User: The target is the DNA repair protein RadC from Eubacteriales.

Target sequence: MEFTEIPVVRLKIIKEYDLKISDRNVYSADEAGPIFEDFIGGATLERLALLCIDSSNYAINVAILNIGNNKNVEVVPSEIFKIALLSNATSIIICHNHPSGLLEPSQYDIEVTKKIGRIGYLLGIKLIDSMIMGYNGEYFSMRNELKKAGEKNDSY

Starting nanobody, numbered sequentially: QVQLVESGGGLVQAGGSLRLSCAVSGRTISELVVGWFRQAPGKEREFVATINNVYDEILYADSVKGRFTISRDTAKNMVFLQMNSLKIEDTALYYCAVVLPAFISDPRDPDQYDYWGQGTQVTVSS

The two are predicted to dock like this:
């Protein structure tokens, strides 16, 4: 009788180090901004970061999703949701930096936000916001800016 | 800015019908999830019906299924709630609310909606 093998596996998240933050309660971009500034602020290349949040609005962990090339980040939804699911997250915030410091989202950034939101909806994992980090802790909130656009702000 | 104006409420006898309207300005409903919610005195705001115009998904609360119909007119930027076979228990202040689909995970949860109208009163008498 001939046999062949398949591996038996288990998946787990492995901690790399602890990020020190002032408060683990995260309800919006306002609380997440300082966390992402500490985590990916000042990066010379575009990076995508994920913050996983539990049902009590308590930050679980952060992760870097190094899925871009030298000039930009390509978003792979399966990498985001793999981490979120293994973390038992009920909600997430994503953030990427613009090394230029410019906060204006590209059309790609907008479409990625819609795509991640849709997948999160199907999985029951809420996308609280999609953010862009610029210089000196400045950030752009896709949720706030899309809301402002619907308000027809004449200033812009 | 996004503004929501409900209309069509009023006094109606049990078994009657009303049609509620939600006029949305400042943003096209084709980009939105639009929900109808209601609040009776002394009770929490409760889900009635929702239409996700991006994913083409309609949901109803069990208590209204088969009696209420949500619909839309994208040219007029309006969402409607046709309420048939009204019961005394349907008496409430009815609200429409909106949110972008990217930022919602449960359209039945009123806490997930960003903008709300002022409400229109529906009173069902025996």
């Amino acid at each position: 009788m001939e046999f062949t093998e398949i591996p038996v596996v288990r998946l787990k998240i492995i901690k790399e180090y602890d990020l020190k933050i002032s408060d683990r309660n995260v309800y919006s971009a306002d609380e997440a901004g300082p966390i992402f500034e500490d985590f990916i602020g000042g990066a010379t290349l575009e990076r995508l970061a994920l913050l996983c949040i539990d049902s009590s609005n308590y930050a679980i962990n952060v992760a870097i999703l190094n899925i871009g090339n030298n000039k930009n980040v390509e978003v792979v939804p399966s990498e985001i949701f793999k981490i979120a699911l293994l973390s038992n997250a009920t909600s997430i915030i994503i953030c990427h930096n613009h090394p230029s410091g410019l906060l204006e989202p590209s059309q790609y950034d907008i479409e990625v936000t819609k795509k991640i939101g849709r997948i999160g909806y199907l999985l029951g994992i809420k996308l609280i916001d999609s953010m862009i980090m610029g210089y000196n802790g400045e950030y752009f909130s896709m949720r706030n800016e899309l809301k402002k656009a619907g308000e027809k702000n004449d200033s812009y | 800015q996004v503004q929501l104006v409900e209309s069509g409420g009023g006094l109606v006898q049990a078994g009657g019908s009303l049609r509620l309207s939600c006029a949305v300005s400042g943003r096209t409903i084709s980009e939105l999830v639009v929900g109808w919610f209601r609040q009776a005195p002394g009770k929490e705001r409760e889900f009635v019906a929702t239409i996700n115009n991006v994913y083409d998904e309609i949901l109803y609360a069990d208590s209204v299924k088969g009696r209420f119909t949500i619909s839309r007119d994208t040219a007029k930027n309006m969402v409607f709630l046709q309420m048939n076979s009204l019961k005394i228990e349907d008496t409430a202040l009815y609200y429409c609310a909106v949110v972008l689909p990217a930022f919602i995970s449960d359209p039945r949860d009123p806490d997930q909606y960003d903008y709300w109208g002022q409400g229109t009163q529906v009173t069902v008498s025996s």

Advisor: All structures and effects on binding here are a model's predictions, not measurements.

User: What is the expected outcome of the binder mutations F103→W + P107→Q, with the starting design as the reference?

Advisor: Binding is likely much impaired. In the reference's CDR3, F103 nestles among target T113, L127, I128, D129, M142, R143 and L146, while P107 rests against target Y121. The variant has no reliable placement. Tryptophan may be too bulky, or losing proline may loosen the loop.

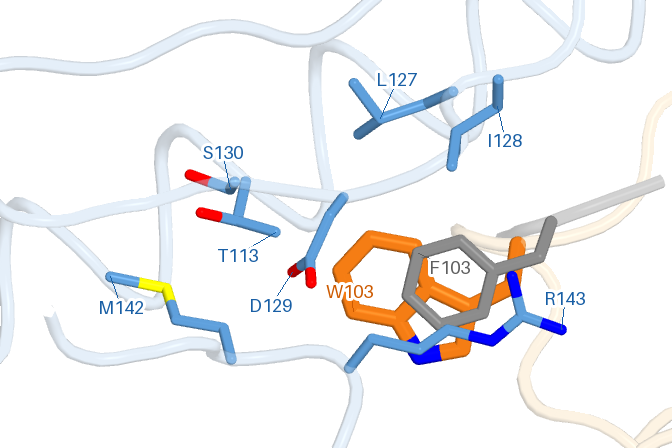
F103→W near target T113, L127 and M142, with the old side chain gray, the new one orange and target residues blue. Here and below, any dashes link polar atoms that lie close in one sampled model; the text follows the consensus of the predictions, so the two can differ.

User: Does the binder attach better after A102→S?

Advisor: No, it is predicted to attach about as before. This CDR3 alanine sits against target T113, whereas serine only grazes T113, K114, G117 and L127. The hydroxyl seems to add little, and the reference stays.

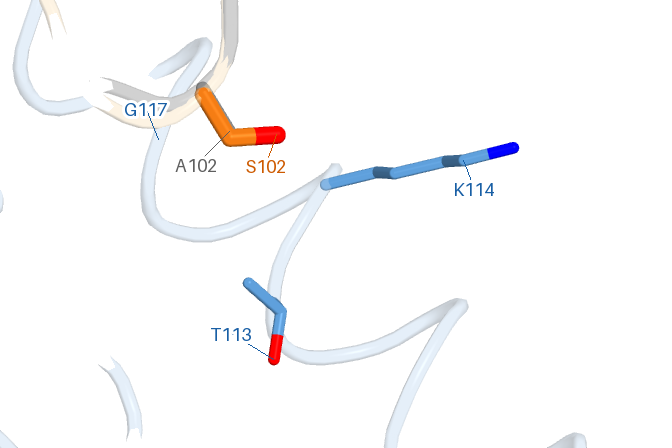
A102→S beside target T113, K114 and G117.

User: Is I104→L + D114→G an improvement or a regression?

Advisor: A large predicted regression. In CDR3, I104 only brushes target Y121, but D114 forms a salt bridge with target R143 and lies against K147. No convincing complex emerges. The lost charge is a plausible cause, though this trial cannot separate the mutations.

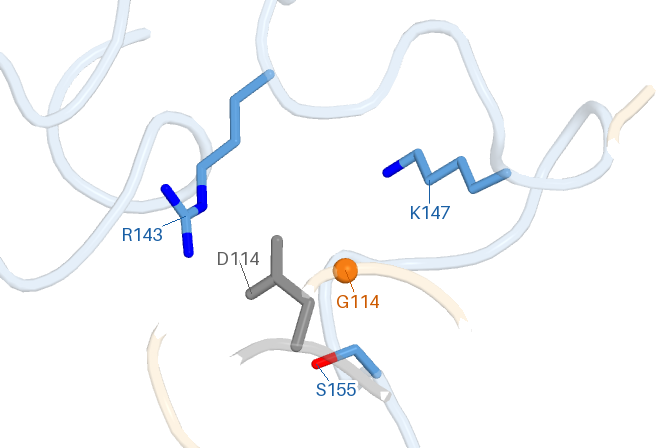
D114→G with target R143, K147 and S155.

User: Would you keep Q112→Y or drop it?

Advisor: Drop it; predicted binding suffers badly. Q112 in CDR3 leans on target K126, and with tyrosine the model cannot settle on a binding position. A rigid ring may not fit where the flexible amide does.

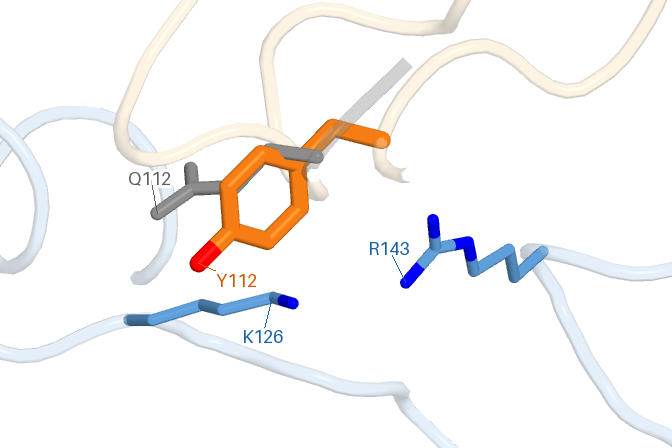
Q112→Y near target K126 and R143.

User: How's binding affected by R27→Y + F103→L?

Advisor: Very negatively, the model predicts. R27 in CDR1 hydrogen-bonds to the backbone of target L146, and F103 fills a largely hydrophobic pocket. The variant's placement is uncertain, and either mutation could be responsible.

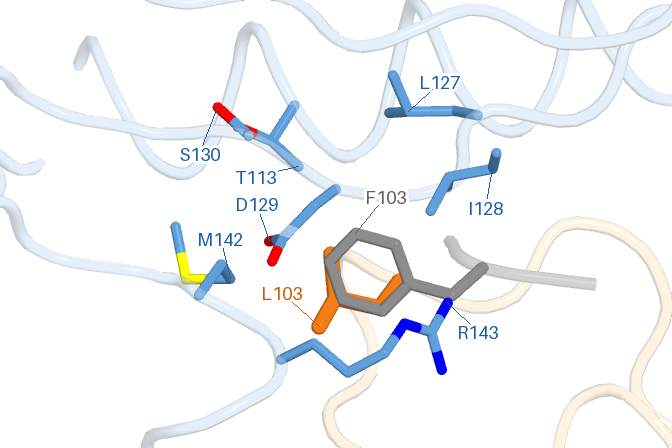
F103→L among target T113, L127, I128 and M142.

User: What should I expect from A102→Y + F103→P?

Advisor: Likely far weaker binding than the reference. Both original residues contact target T113, and the variant finds no dependable fit. Proline removes the aromatic ring and constrains the backbone, while tyrosine adds bulk next door; either might disrupt the loop.

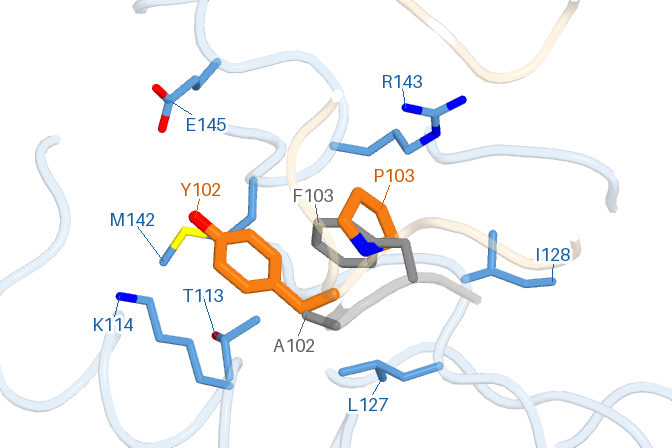
A102→Y + F103→P near target T113, K114, L127 and M142.

User: Does D106→Y + D114→E make it attach better?

Advisor: No, it is expected to attach far less well. D106 in CDR3 hardly reaches target Y121, while D114 pairs with target R143. No trustworthy arrangement appears, although glutamate keeps the charge. Its extra length may matter, or the tyrosine may be at fault.

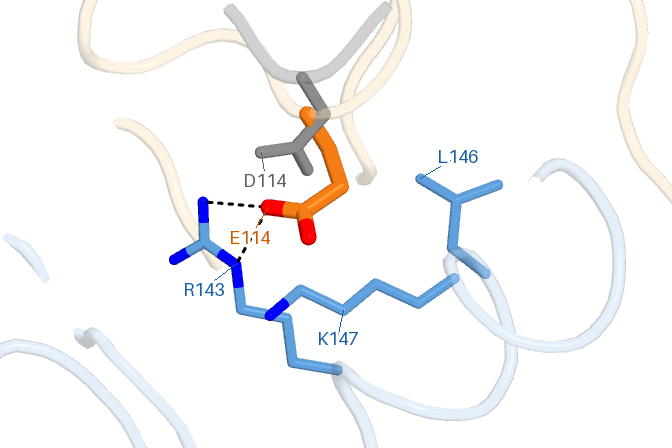
D114→E beside target R143, L146 and K147.

User: Is D114→S alone an improvement or a regression?

Advisor: A severe regression in the prediction, with no well-defined complex. Short, neutral serine cannot replace the salt bridge to target R143, which suggests that this basic patch needs an acidic partner.

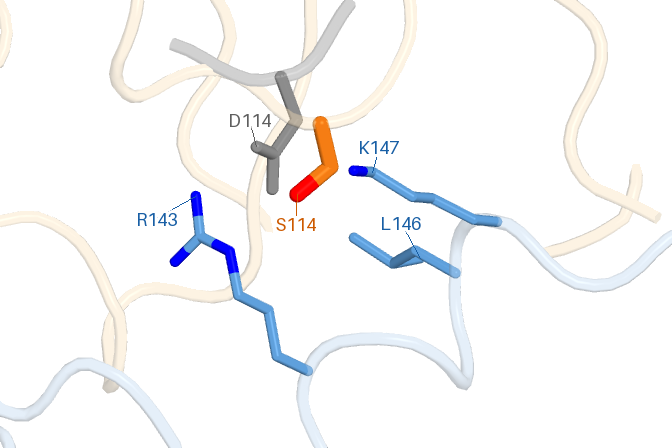
D114→S with target R143, L146 and K147.

User: Keep or drop R27→F?

Advisor: Keep it; predicted binding improves greatly. Arginine's hydrogen bond to the backbone of target L146 gives way to phenylalanine packing against L146 and A149. Covering this nonpolar stretch of helix is apparently worth more than the bond. This variant becomes the reference.

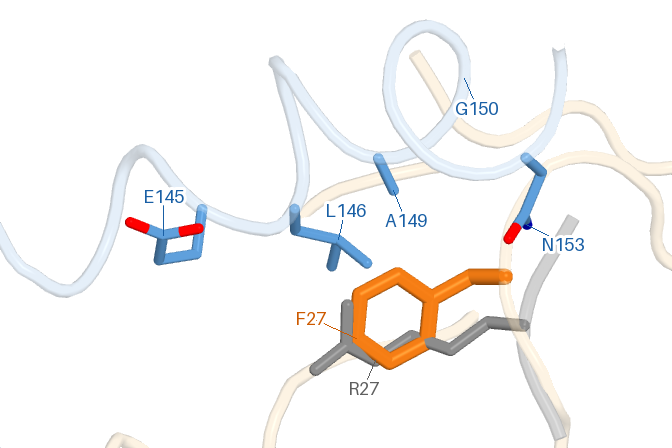
R27→F near target L146, A149 and G150.

User: How does binding respond to L100→Y + A102→M?

Advisor: Positively, by the prediction. Y100 in CDR3 keeps leucine's contact with target L146, while M102 extends from target T113 to K114 and L146. Framework V2 also gains contact with target G150. The larger side chains probably fill the interface better, though neither can be credited alone. Both join the reference.

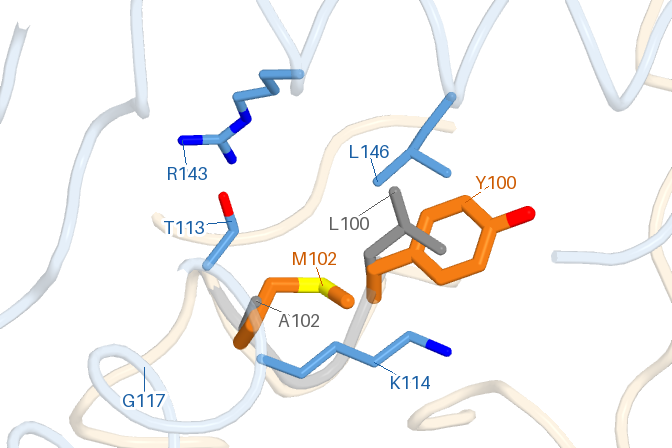
L100→Y + A102→M beside target T113, K114 and L146.

User: What is the outlook for Y100→R + F103→I?

Advisor: Binding is likely far poorer than the reference. Y100's contact with target L146 and F103's pocket are both altered, and the model finds no credible docking. Arginine brings positive charge near a basic surface, and branched isoleucine is a poor mimic of a flat ring; either could hurt.

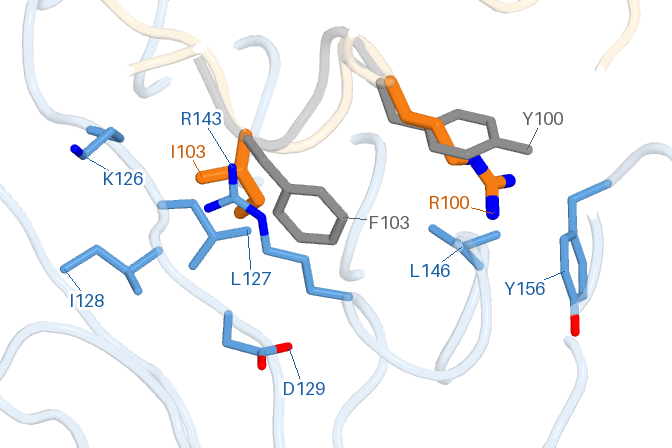
Y100→R + F103→I laid onto the earlier design's pose, near target L127, R143 and L146.

User: Does it attach better with D114→T?

Advisor: No, predicted attachment is much weaker. In the current reference, D114 forms salt bridges with both target R143 and K147. Threonine, like serine, leaves the complex unresolved, again pointing to the lost charge.

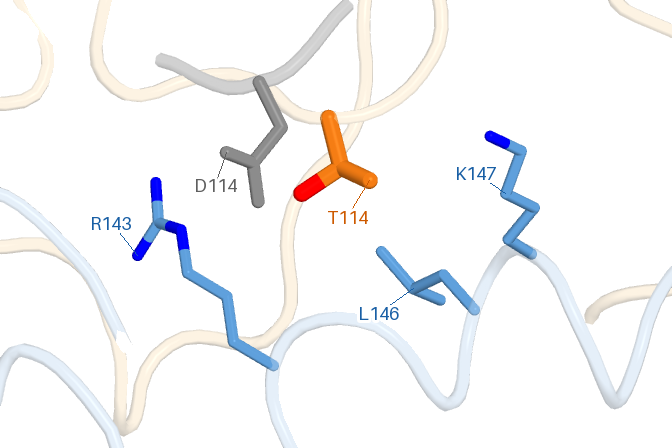
D114→T near target R143, L146 and K147.

User: Is Y100→L + D114→Y a step forward or back?

Advisor: A long step back, as modelled, with no reliable binding position. Leucine already packs against target L146 in the starting design, so the likelier cause is losing aspartate's bridges to target R143 and K147.

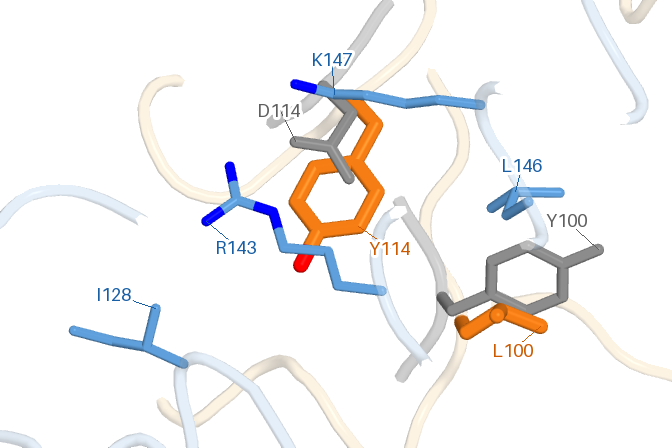
Y100→L + D114→Y with target R143, L146 and K147.

User: Would you keep F103→L on its own?

Advisor: Drop it; expected binding falls sharply. Phenylalanine spans the target pocket from T113 and L127 to M142 and L146, and leucine yields no stable placement. Being hydrophobic seems insufficient here; the ring's size and shape probably matter.

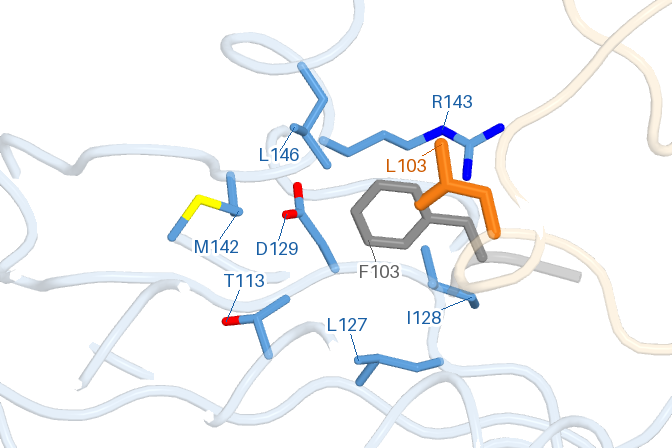
F103→L amid target T113, L127, M142 and L146.

User: What do Y100→E + I104→M do to binding?

Advisor: They are predicted to weaken it. E100 still touches target L146, and M104 packs on target Y121, which isoleucine only skims. However, F27 loses a contact it now makes with target G150, and M102 loses target L146. A charge beside that leucine may unsettle nearby packing, though neither mutation is isolated.

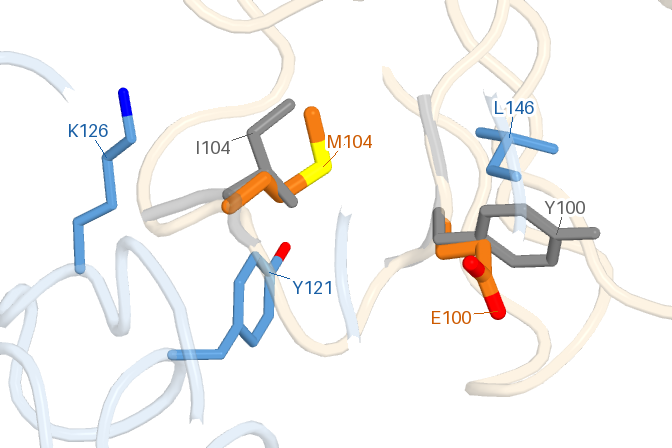
Y100→E + I104→M near target Y121, K126 and L146.

User: What is the expected outcome of E31→G?

Advisor: Binding is likely impaired. E31 in CDR1 only grazes target S155 and Y156, and glycine makes no lasting contact. Such faint contacts do not explain the decline; added loop flexibility might.

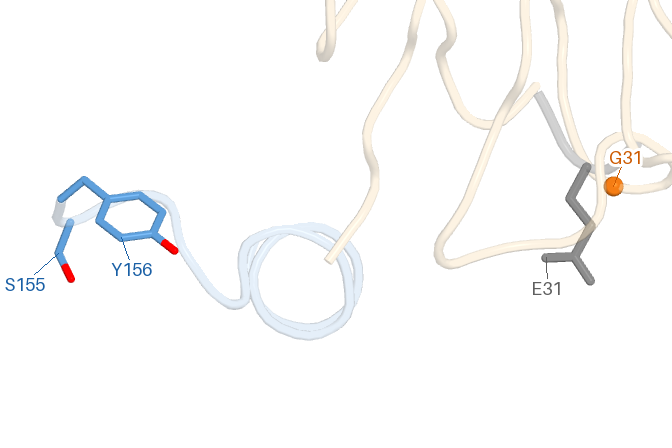
E31→G beside target S155 and Y156.

User: Which design comes out best, and what does this target want?

Advisor: The best carries R27→F + L100→Y + A102→M and is predicted to bind far better than the start, with a confidently modelled interface.

Final sequence: QVQLVESGGGLVQAGGSLRLSCAVSGFTISELVVGWFRQAPGKEREFVATINNVYDEILYADSVKGRFTISRDTAKNMVFLQMNSLKIEDTALYYCAVVYPMFISDPRDPDQYDYWGQGTQVTVSS

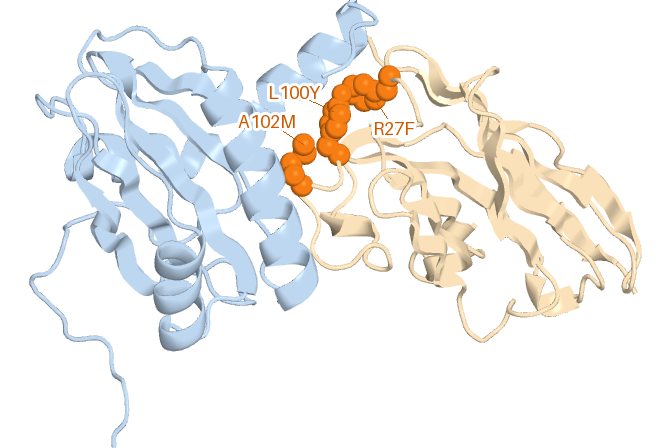
The final complex, with the target pale blue, the binder pale orange and side chains that differ from the start as orange spheres.

The predictions favor keeping two CDR3 anchors: F103 in the pocket lined by target T113, L127, M142 and L146, and D114 against target R143 and K147. Every variant replacing either fares much worse, though only F103→L, D114→S and D114→T show this in isolation.

Around these anchors, they favor large side chains with nonpolar surface: F27 on the target helix bearing L146 and G150, and the Y100 and M102 pair around target L146. Binder Y55, E57 and P107 cover target Y121, with hydrogen bonds from Y55 to the backbone of target R118 and from E57 to Y121, although none of these binder positions is tested alone.

The predictions disfavor tyrosine in place of Q112, which rests on target K126, and glycine at binder position 31. Charged residues at binder position 100 also look unpromising, but that evidence comes only from paired mutations.